The target is a bacterial DNA-cytosine methyltransferase.

Target sequence: MGFLFNDPYSKENRRKLRKNQTQAEQKIWSRLKGKNLGFKFFRQYSVGKYILDFYCPKKRLAVELDGGHHLEESHQEYDKMRSFYLQSKNIRVLRFWNNDVLKNPTLILERIVEELNNPS

Starting nanobody, numbered sequentially like the target: QVQLVESGGGLVQPGGSLRLSCAASGSIFSRNIMGWYRQAPGKQRELVAHIYPNGNTNYADSVKGRFTISRDNAKNTVYLQMNSLKPEDTAVYYCNERPIYYYIVGGSGGGGYESWGQGTQVTVSS

Predicted starting complex, target first:
Amino acid sequence: MGFLFNDPYSKENRRKLRKNQTQAEQKIWSRLKGKNLGFKFFRQYSVGKYILDFYCPKKRLAVELDGGHHLEESHQEYDKMRSFYLQSKNIRVLRFWNNDVLKNPTLILERIVEELNNPS
Amino acid sequence: QVQLVESGGGLVQPGGSLRLSCAASGSIFSRNIMGWYRQAPGKQRELVAHIYPNGNTNYADSVKGRFTISRDNAKNTVYLQMNSLKPEDTAVYYCNERPIYYYIVGGSGGGGYESWGQGTQVTVSS
Repeated sequence: MGFLFNDPYSKENRRKLRKNQTQAEQKIWSRLKGKNLGFKFFRQYSVGKYILDFYCPKKRLAVELDGGHHLEESHQEYDKMRSFYLQSKNIRVLRFWNNDVLKNPTLILERIVEELNNPS
Repeated sequence: QVQLVESGGGLVQPGGSLRLSCAASGSIFSRNIMGWYRQAPGKQRELVAHIYPNGNTNYADSVKGRFTISRDNAKNTVYLQMNSLKPEDTAVYYCNERPIYYYIVGGSGGGGYESWGQGTQVTVSS
């Protein structure tokens, strides 16, 4: 099927997407660090051989940002193995599209707070 | 499960206006991003506009200044007001609903999916 998660930004060029990912990561981290949401988050947190973008150990919640792009076949297999491992550790992983973070950071943060306090 | 029903399409002359509606049922509409996409024959489906739960909007360059997306959370309905229509706007218009996040691991099994309507035809022709 031609739509992997129906990426709403699939036609944006690669250079713009890399720039947006860095900006989105910085925007989210500025709001997660220092217990700004009431819980400690770590950036680039290691769990086994895998790394999580942002992770709250107390709630076992990872937050990751997605550039919204096609994964190479080797990355898709890696992500499947990674997902099985994280599931075995009872870790929840939420992903947000980078451009949604940039356009609506407050809404992103509200959703993260909801997951921290009332896991779905 | 979410059901989306578009209406308001039709035949209109260049320079005319149409207002598309999309009624959503079976979801937490007020928490989701609503959008309009269009697909002309032989072309890929393309984004026309998004509207976020807090009212922020995003438009494709080709429609800025001519189209307006809005939402009514009380009626679970999103609208696309299309003014100054051109023949190039001829397409099937699809309503889309998606969450602002998706689960990779954990959470409820039903989270993170987007929904599409059946589409409504807009034809701009003299």

Every structure and binding outcome described here is a computational prediction, not a measurement.

Round 1 introduces I100→L and I104→V in the binder's CDR3. I100 lies against target L107 and I108, while I104 contacts target V93 and R95 and pairs backbones with V93. The variant is predicted to engage the target more strongly than the starting design, and becomes the reference. L100 additionally reaches target F96 and D100, and V104 keeps its predecessor's contacts. Leucine may fit this largely hydrophobic patch better, although neither mutation is tested alone.

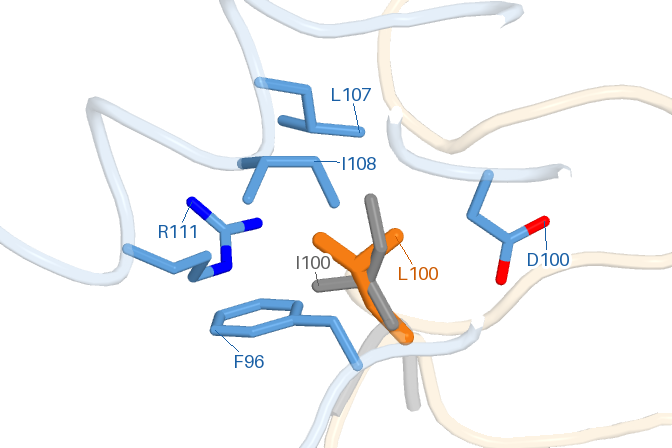
I100→L near target F96, L107 and I108, with the old side chain gray, the new one orange and target residues blue. These views use one predicted model apiece and draw its polar contacts as dashes; the text follows the consensus of the predictions, so the two can differ.

Round 2 combines N54→V in CDR2 with L100→E. N54 hydrogen-bonds to target N104 and touches L107, and L100 occupies the patch just described. The variant is classed as strongly affinity-lowering in the prediction and is discarded. No reliable complex emerges. Placing a carboxylate among hydrophobic residues and beside target D100 is probably costly, but removing the asparagine may also contribute.

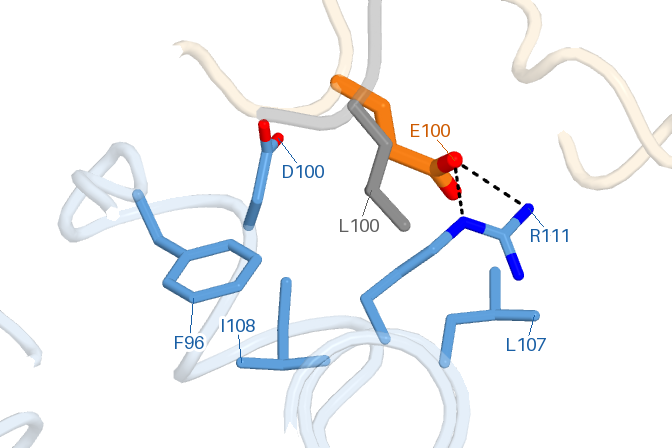
L100→E with target F96, D100, L107, I108 and R111.

Round 3 tests G106→P in CDR3, where the glycine only grazes target Q87. The modeled association is about as strong as in the reference, which is retained. The binder shifts, P106 rests against Q87, and the backbone of binder G107 hydrogen-bonds to target S83. These gains may be offset as L100 leaves target F96 and V105 leaves target S83 and L86.

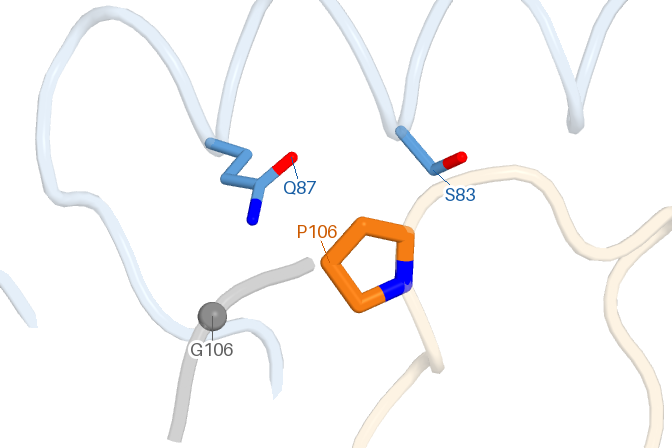
G106→P beside target S83 and Q87, with the old binder overlaid on the new pose.

Round 4 makes V105→L. This CDR3 valine sits between a target helix (S83, L86, Q87) and strand residue V93, with which it pairs backbones. Predicted binding moves downward, and the mutation is dropped. L105 retains only the Q87 contact, suggesting that the longer side chain does not fit and pulls the loop off the strand.

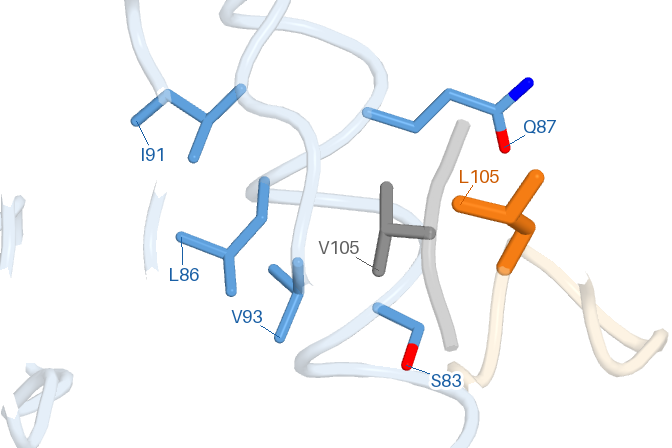
V105→L among target S83, L86, Q87, I91 and V93.

Round 5 examines Y52→R in CDR2. The tyrosine hydrogen-bonds to target D100 and lies across K103, N104 and L107. The model suggests that the mutation greatly loosens binding, so the reference stands. The variant has no dependable placement on the target. Arginine could in principle pair with D100, but it lacks the broad ring and brings positive charge near K103.

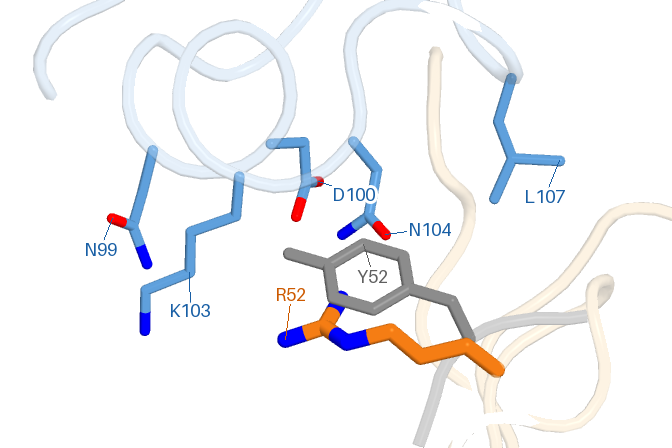
Y52→R with target D100, K103, N104 and L107.

Round 6 tests N54→H, replacing the residue that hydrogen-bonds to target N104 and touches L107. The variant is expected to engage the target less strongly than the reference and is not kept. H54 still touches L107 but hydrogen-bonds to target E110 instead, and binder R31 gains contact with target R111. The new hydrogen bond apparently does not make up for the one to N104.

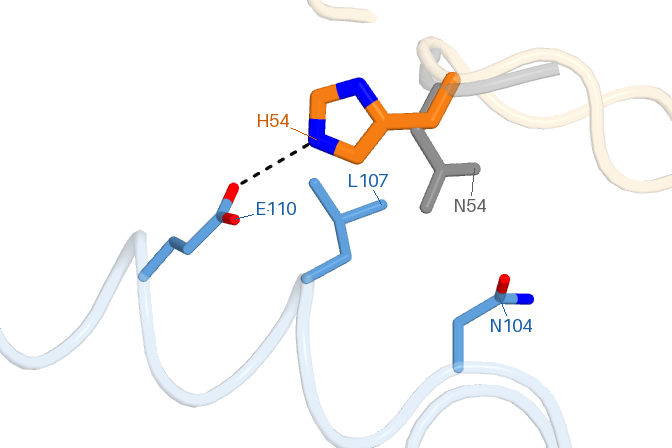
N54→H near target N104, L107 and E110.

Round 7 pairs Y52→N with V105→Y. Y52 spans target D100, K103, N104 and L107, while V105 fits between the target helix and V93. The combination is predicted to lower affinity sharply and is discarded. In a shifted pose, N52 hydrogen-bonds to target N104, but binder N54 and N56 lose their own bonds to it. Y105 only skims target S83 and Q87. Removing a useful ring and crowding a small site could both be responsible.

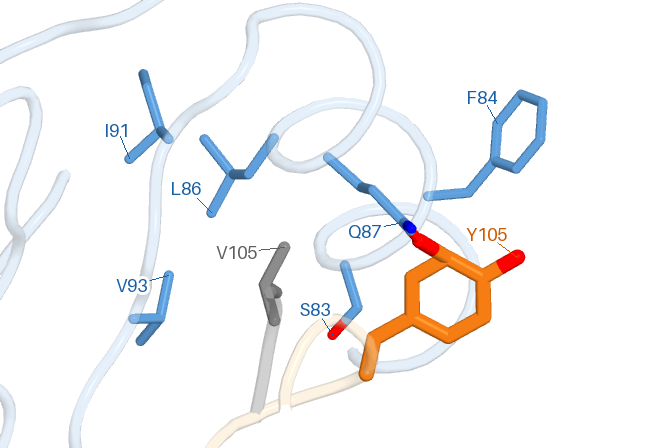
V105→Y with target S83, F84, L86, Q87, I91 and V93.

Round 8 makes N58→D in CDR2, where the asparagine has marginal contact with target K103. Computed binding is about as strong as in the reference, which stays unchanged. D58 forms a salt bridge with K103. A peripheral ion pair may repay little more than the cost of displacing water from its charges.

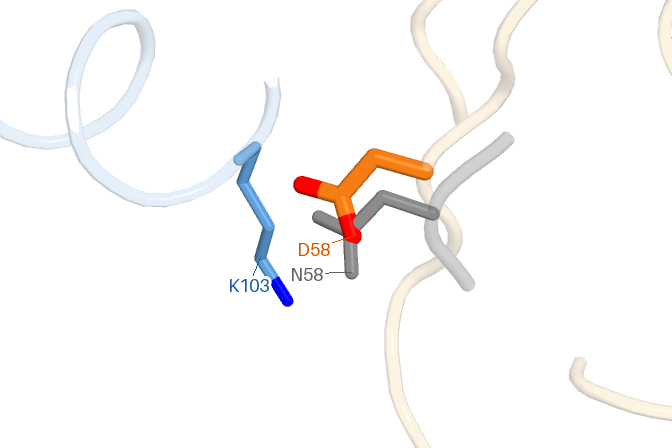
N58→D beside target K103.

Round 9 introduces N54→L at the CDR2 contact with target N104 and L107. Predicted binding moves steeply downward, and the mutation is dropped. The model cannot settle on a complex. Leucine is close to asparagine in size but has no side-chain hydrogen-bonding groups, which supports the inference that the bond to N104 matters.

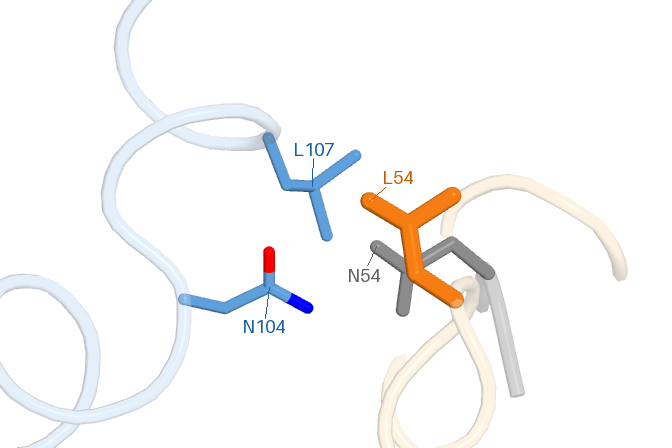
N54→L near target N104 and L107.

Round 10 combines N56→Y in CDR2 with V104→F. N56 hydrogen-bonds to target N104, and V104 lies along target V93 and R95. The modeled complex indicates looser binding, so the reference is retained. Y56 touches N104 without the hydrogen bond. F104 reaches target S83, but both it and binder V105 lose their backbone pairing with V93. The bulky ring plausibly pries the loop from the strand, though its effect is not isolated.

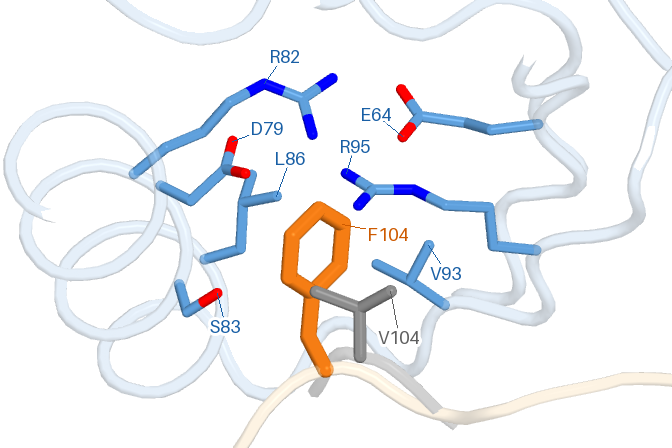
V104→F amid target residues including S83, L86, V93 and R95.

Round 11 introduces V105→T and G109→N in CDR3. V105 contacts target S83, L86, Q87 and V93, whereas G109 has no consistent partner. The variant is predicted to engage the target more strongly and becomes the reference. T105 keeps the backbone pairing with V93 and adds hydrogen bonds to the backbones of target I91 and V93. Threonine offers valine's compact branched shape plus a hydroxyl, which probably suits this strand edge. N109 makes no lasting contact, but an indirect contribution remains possible.

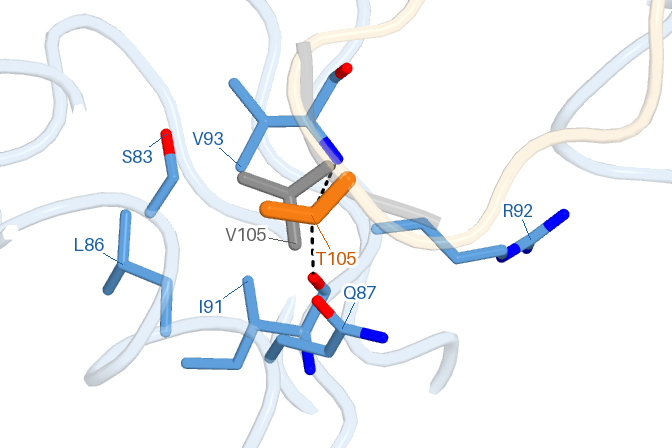
V105→T with target S83, L86, Q87, I91, R92 and V93.

Round 12 combines N56→G, G106→P and G110→P. N56 hydrogen-bonds to target N104, G106 now brushes target R92, and G110, also in CDR3, has no regular contact. The set is computed to be affinity-enhancing and is carried forward. P106 settles against target S83, F84 and Q87, P110 lightly meets target D66 and W97, and G56 nearly releases N104. Binder T105 loses its backbone pairing with V93. The prolines may stiffen the glycine-rich loop in a useful shape. G106→P alone was neutral earlier, so any benefit from it seems to depend on the accompanying or intervening mutations.

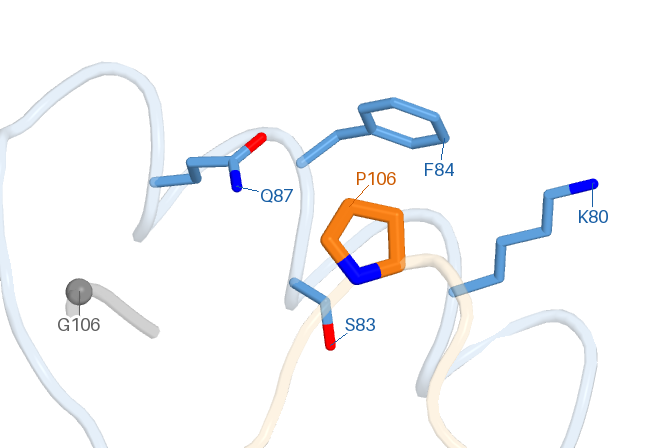
G106→P near target K80, S83, F84 and Q87, with the old binder overlaid on the new pose.

Round 13 tests I33→S in CDR1 with P53→R in CDR2. I33 grazes target D100, and P53 rests on target L107. The predicted association is far weaker than in the reference, and both mutations are dropped. S33 has no stable contact and R53 still touches L107, but binder R31 loses its salt bridge to target E114 and L100 leaves target F96. Replacing the proline may reshape CDR2 and add unwelcome charge near target R111, although I33→S may share the blame.

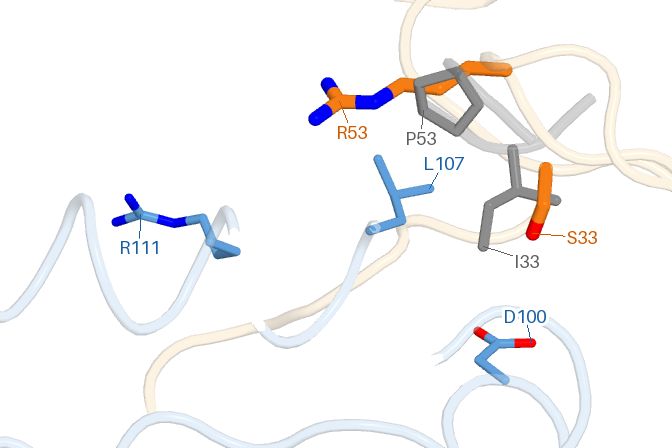
P53→R and I33→S with target D100, L107 and R111.

Round 14 makes Y103→H in CDR3. The tyrosine contacts target L94 and E115 and hydrogen-bonds to the latter. Predicted binding moves upward, and the variant becomes the reference. H103 preserves the L94 contact and the hydrogen bond. Binder Y101 gains contact with E115, while Y102 loses its hydrogen bond to target D66. The smaller ring may leave more room for Y101, but the contacts do not clearly explain the gain.

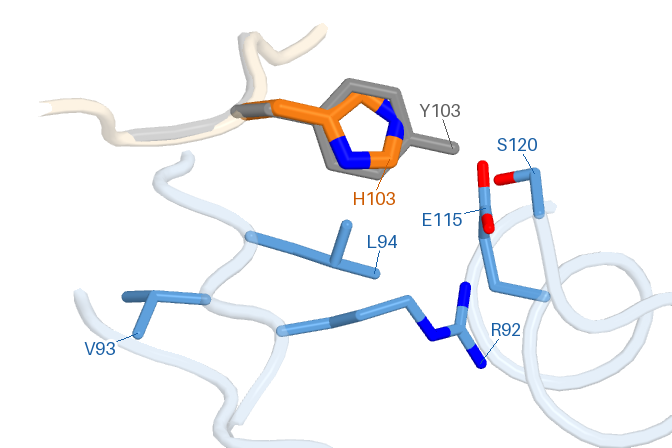
Y103→H with target R92, V93, L94, E115 and S120.

Round 15 combines R31→S and I33→V in CDR1 with N54→V. R31 forms a salt bridge with target E114 and lies against R111, I33 grazes target D100, and N54 bonds to target N104. The model suggests much looser binding, and the reference stands. None of the new residues holds a contact, and binder P53 leaves target L107. Losing the salt bridge and the N104 hydrogen bond together probably weakens this side of the interface.

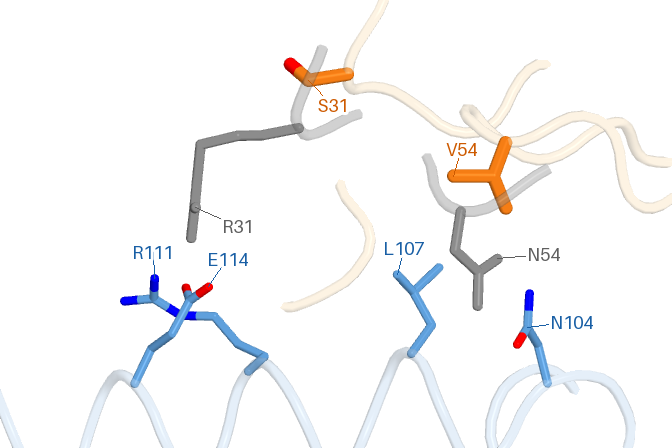
R31→S and N54→V with target N104, L107, R111 and E114.

Round 16 pairs I33→T with Y101→A in CDR3. I33 is marginally in touch with target D100, whereas Y101 covers target L94, F96, R111 and E115 and hydrogen-bonds to E115. The variant is expected to engage the target far less strongly and is discarded. T33 makes no persistent contact, A101 reaches only L94 and F96, and binder L100 loses target F96 and D100. The missing ring is the likelier cause, although the mutations are not separated.

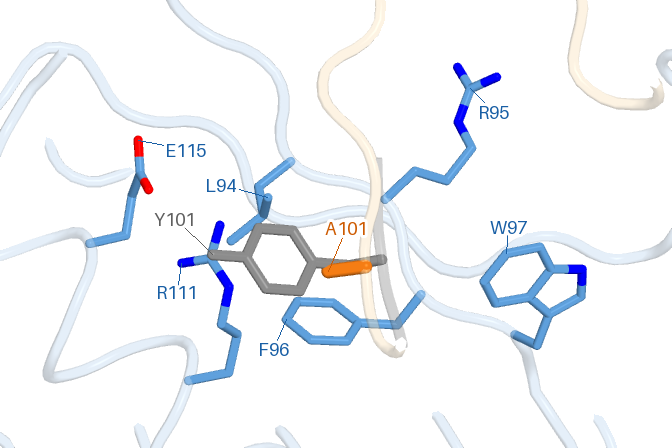
Y101→A with target L94, R95, F96, W97, R111 and E115.

Round 17 introduces R98→F and P106→F in CDR3. R98 forms a salt bridge with target D100, and P106 lies against target S83, F84 and Q87. The pair is predicted to be strongly affinity-lowering and is not kept. No trustworthy pose results. Either the lost ion pair or the exchange of a compact, rigid residue for a bulky one could account for this.

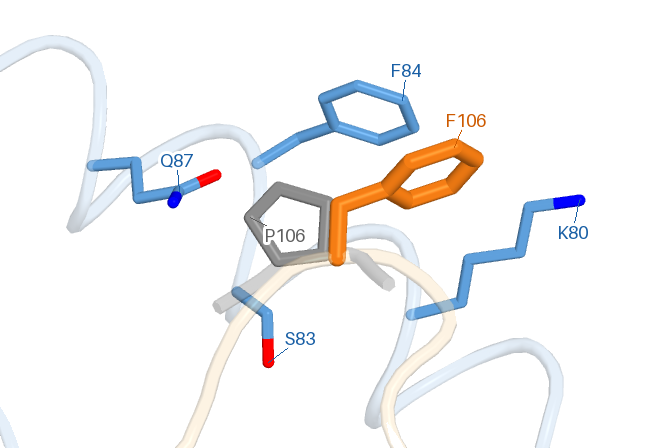
P106→F near target K80, S83, F84 and Q87.

The best design is the round 14 variant, which has a confidently modeled interface and is predicted to bind far better than the start. It carries N56→G, I100→L, Y103→H, I104→V, V105→T, G106→P, G109→N and G110→P.

Final sequence: QVQLVESGGGLVQPGGSLRLSCAASGSIFSRNIMGWYRQAPGKQRELVAHIYPNGGTNYADSVKGRFTISRDNAKNTVYLQMNSLKPEDTAVYYCNERPLYYHVTPGSNPGGYESWGQGTQVTVSS

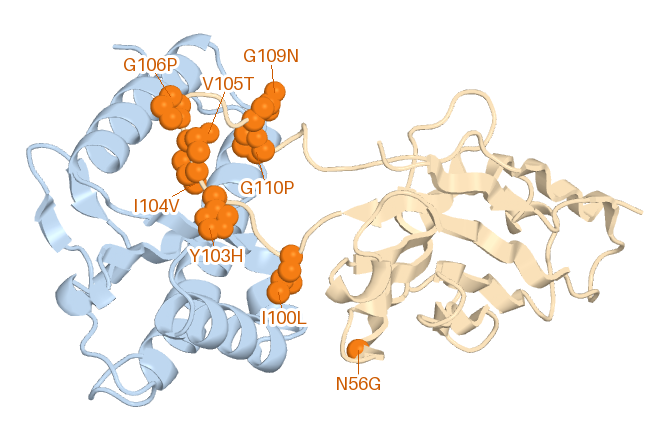
The final complex, with the target pale blue, the binder pale orange and side chains that differ from the start as orange spheres.

The predictions favor a CDR3 that pairs with the target's V93–W97 strand and fills the hydrophobic surface beside it. In the binder, this means leucine at 100, tyrosines at 101 and 102 (the latter never varied), and histidine at 103 facing target E115. Compact branched residues suit binder 104 and 105, with threonine at 105 in the best design, and proline at 106 fits the target's S83–Q87 helix in this final context. In CDR2, the predictions favor Y52 and N54 against target D100, N104 and L107, with P53 left in place. The salt bridges from binder R31 to target E114 and from R98 to target D100 appear worth preserving, though neither was removed alone. The models disfavor bulk at binder 104 or 105, loss of the ring at 52 or 101, replacement of N54 and, less certainly, negative charge at 100. An extra salt bridge to target K103 offers no predicted gain.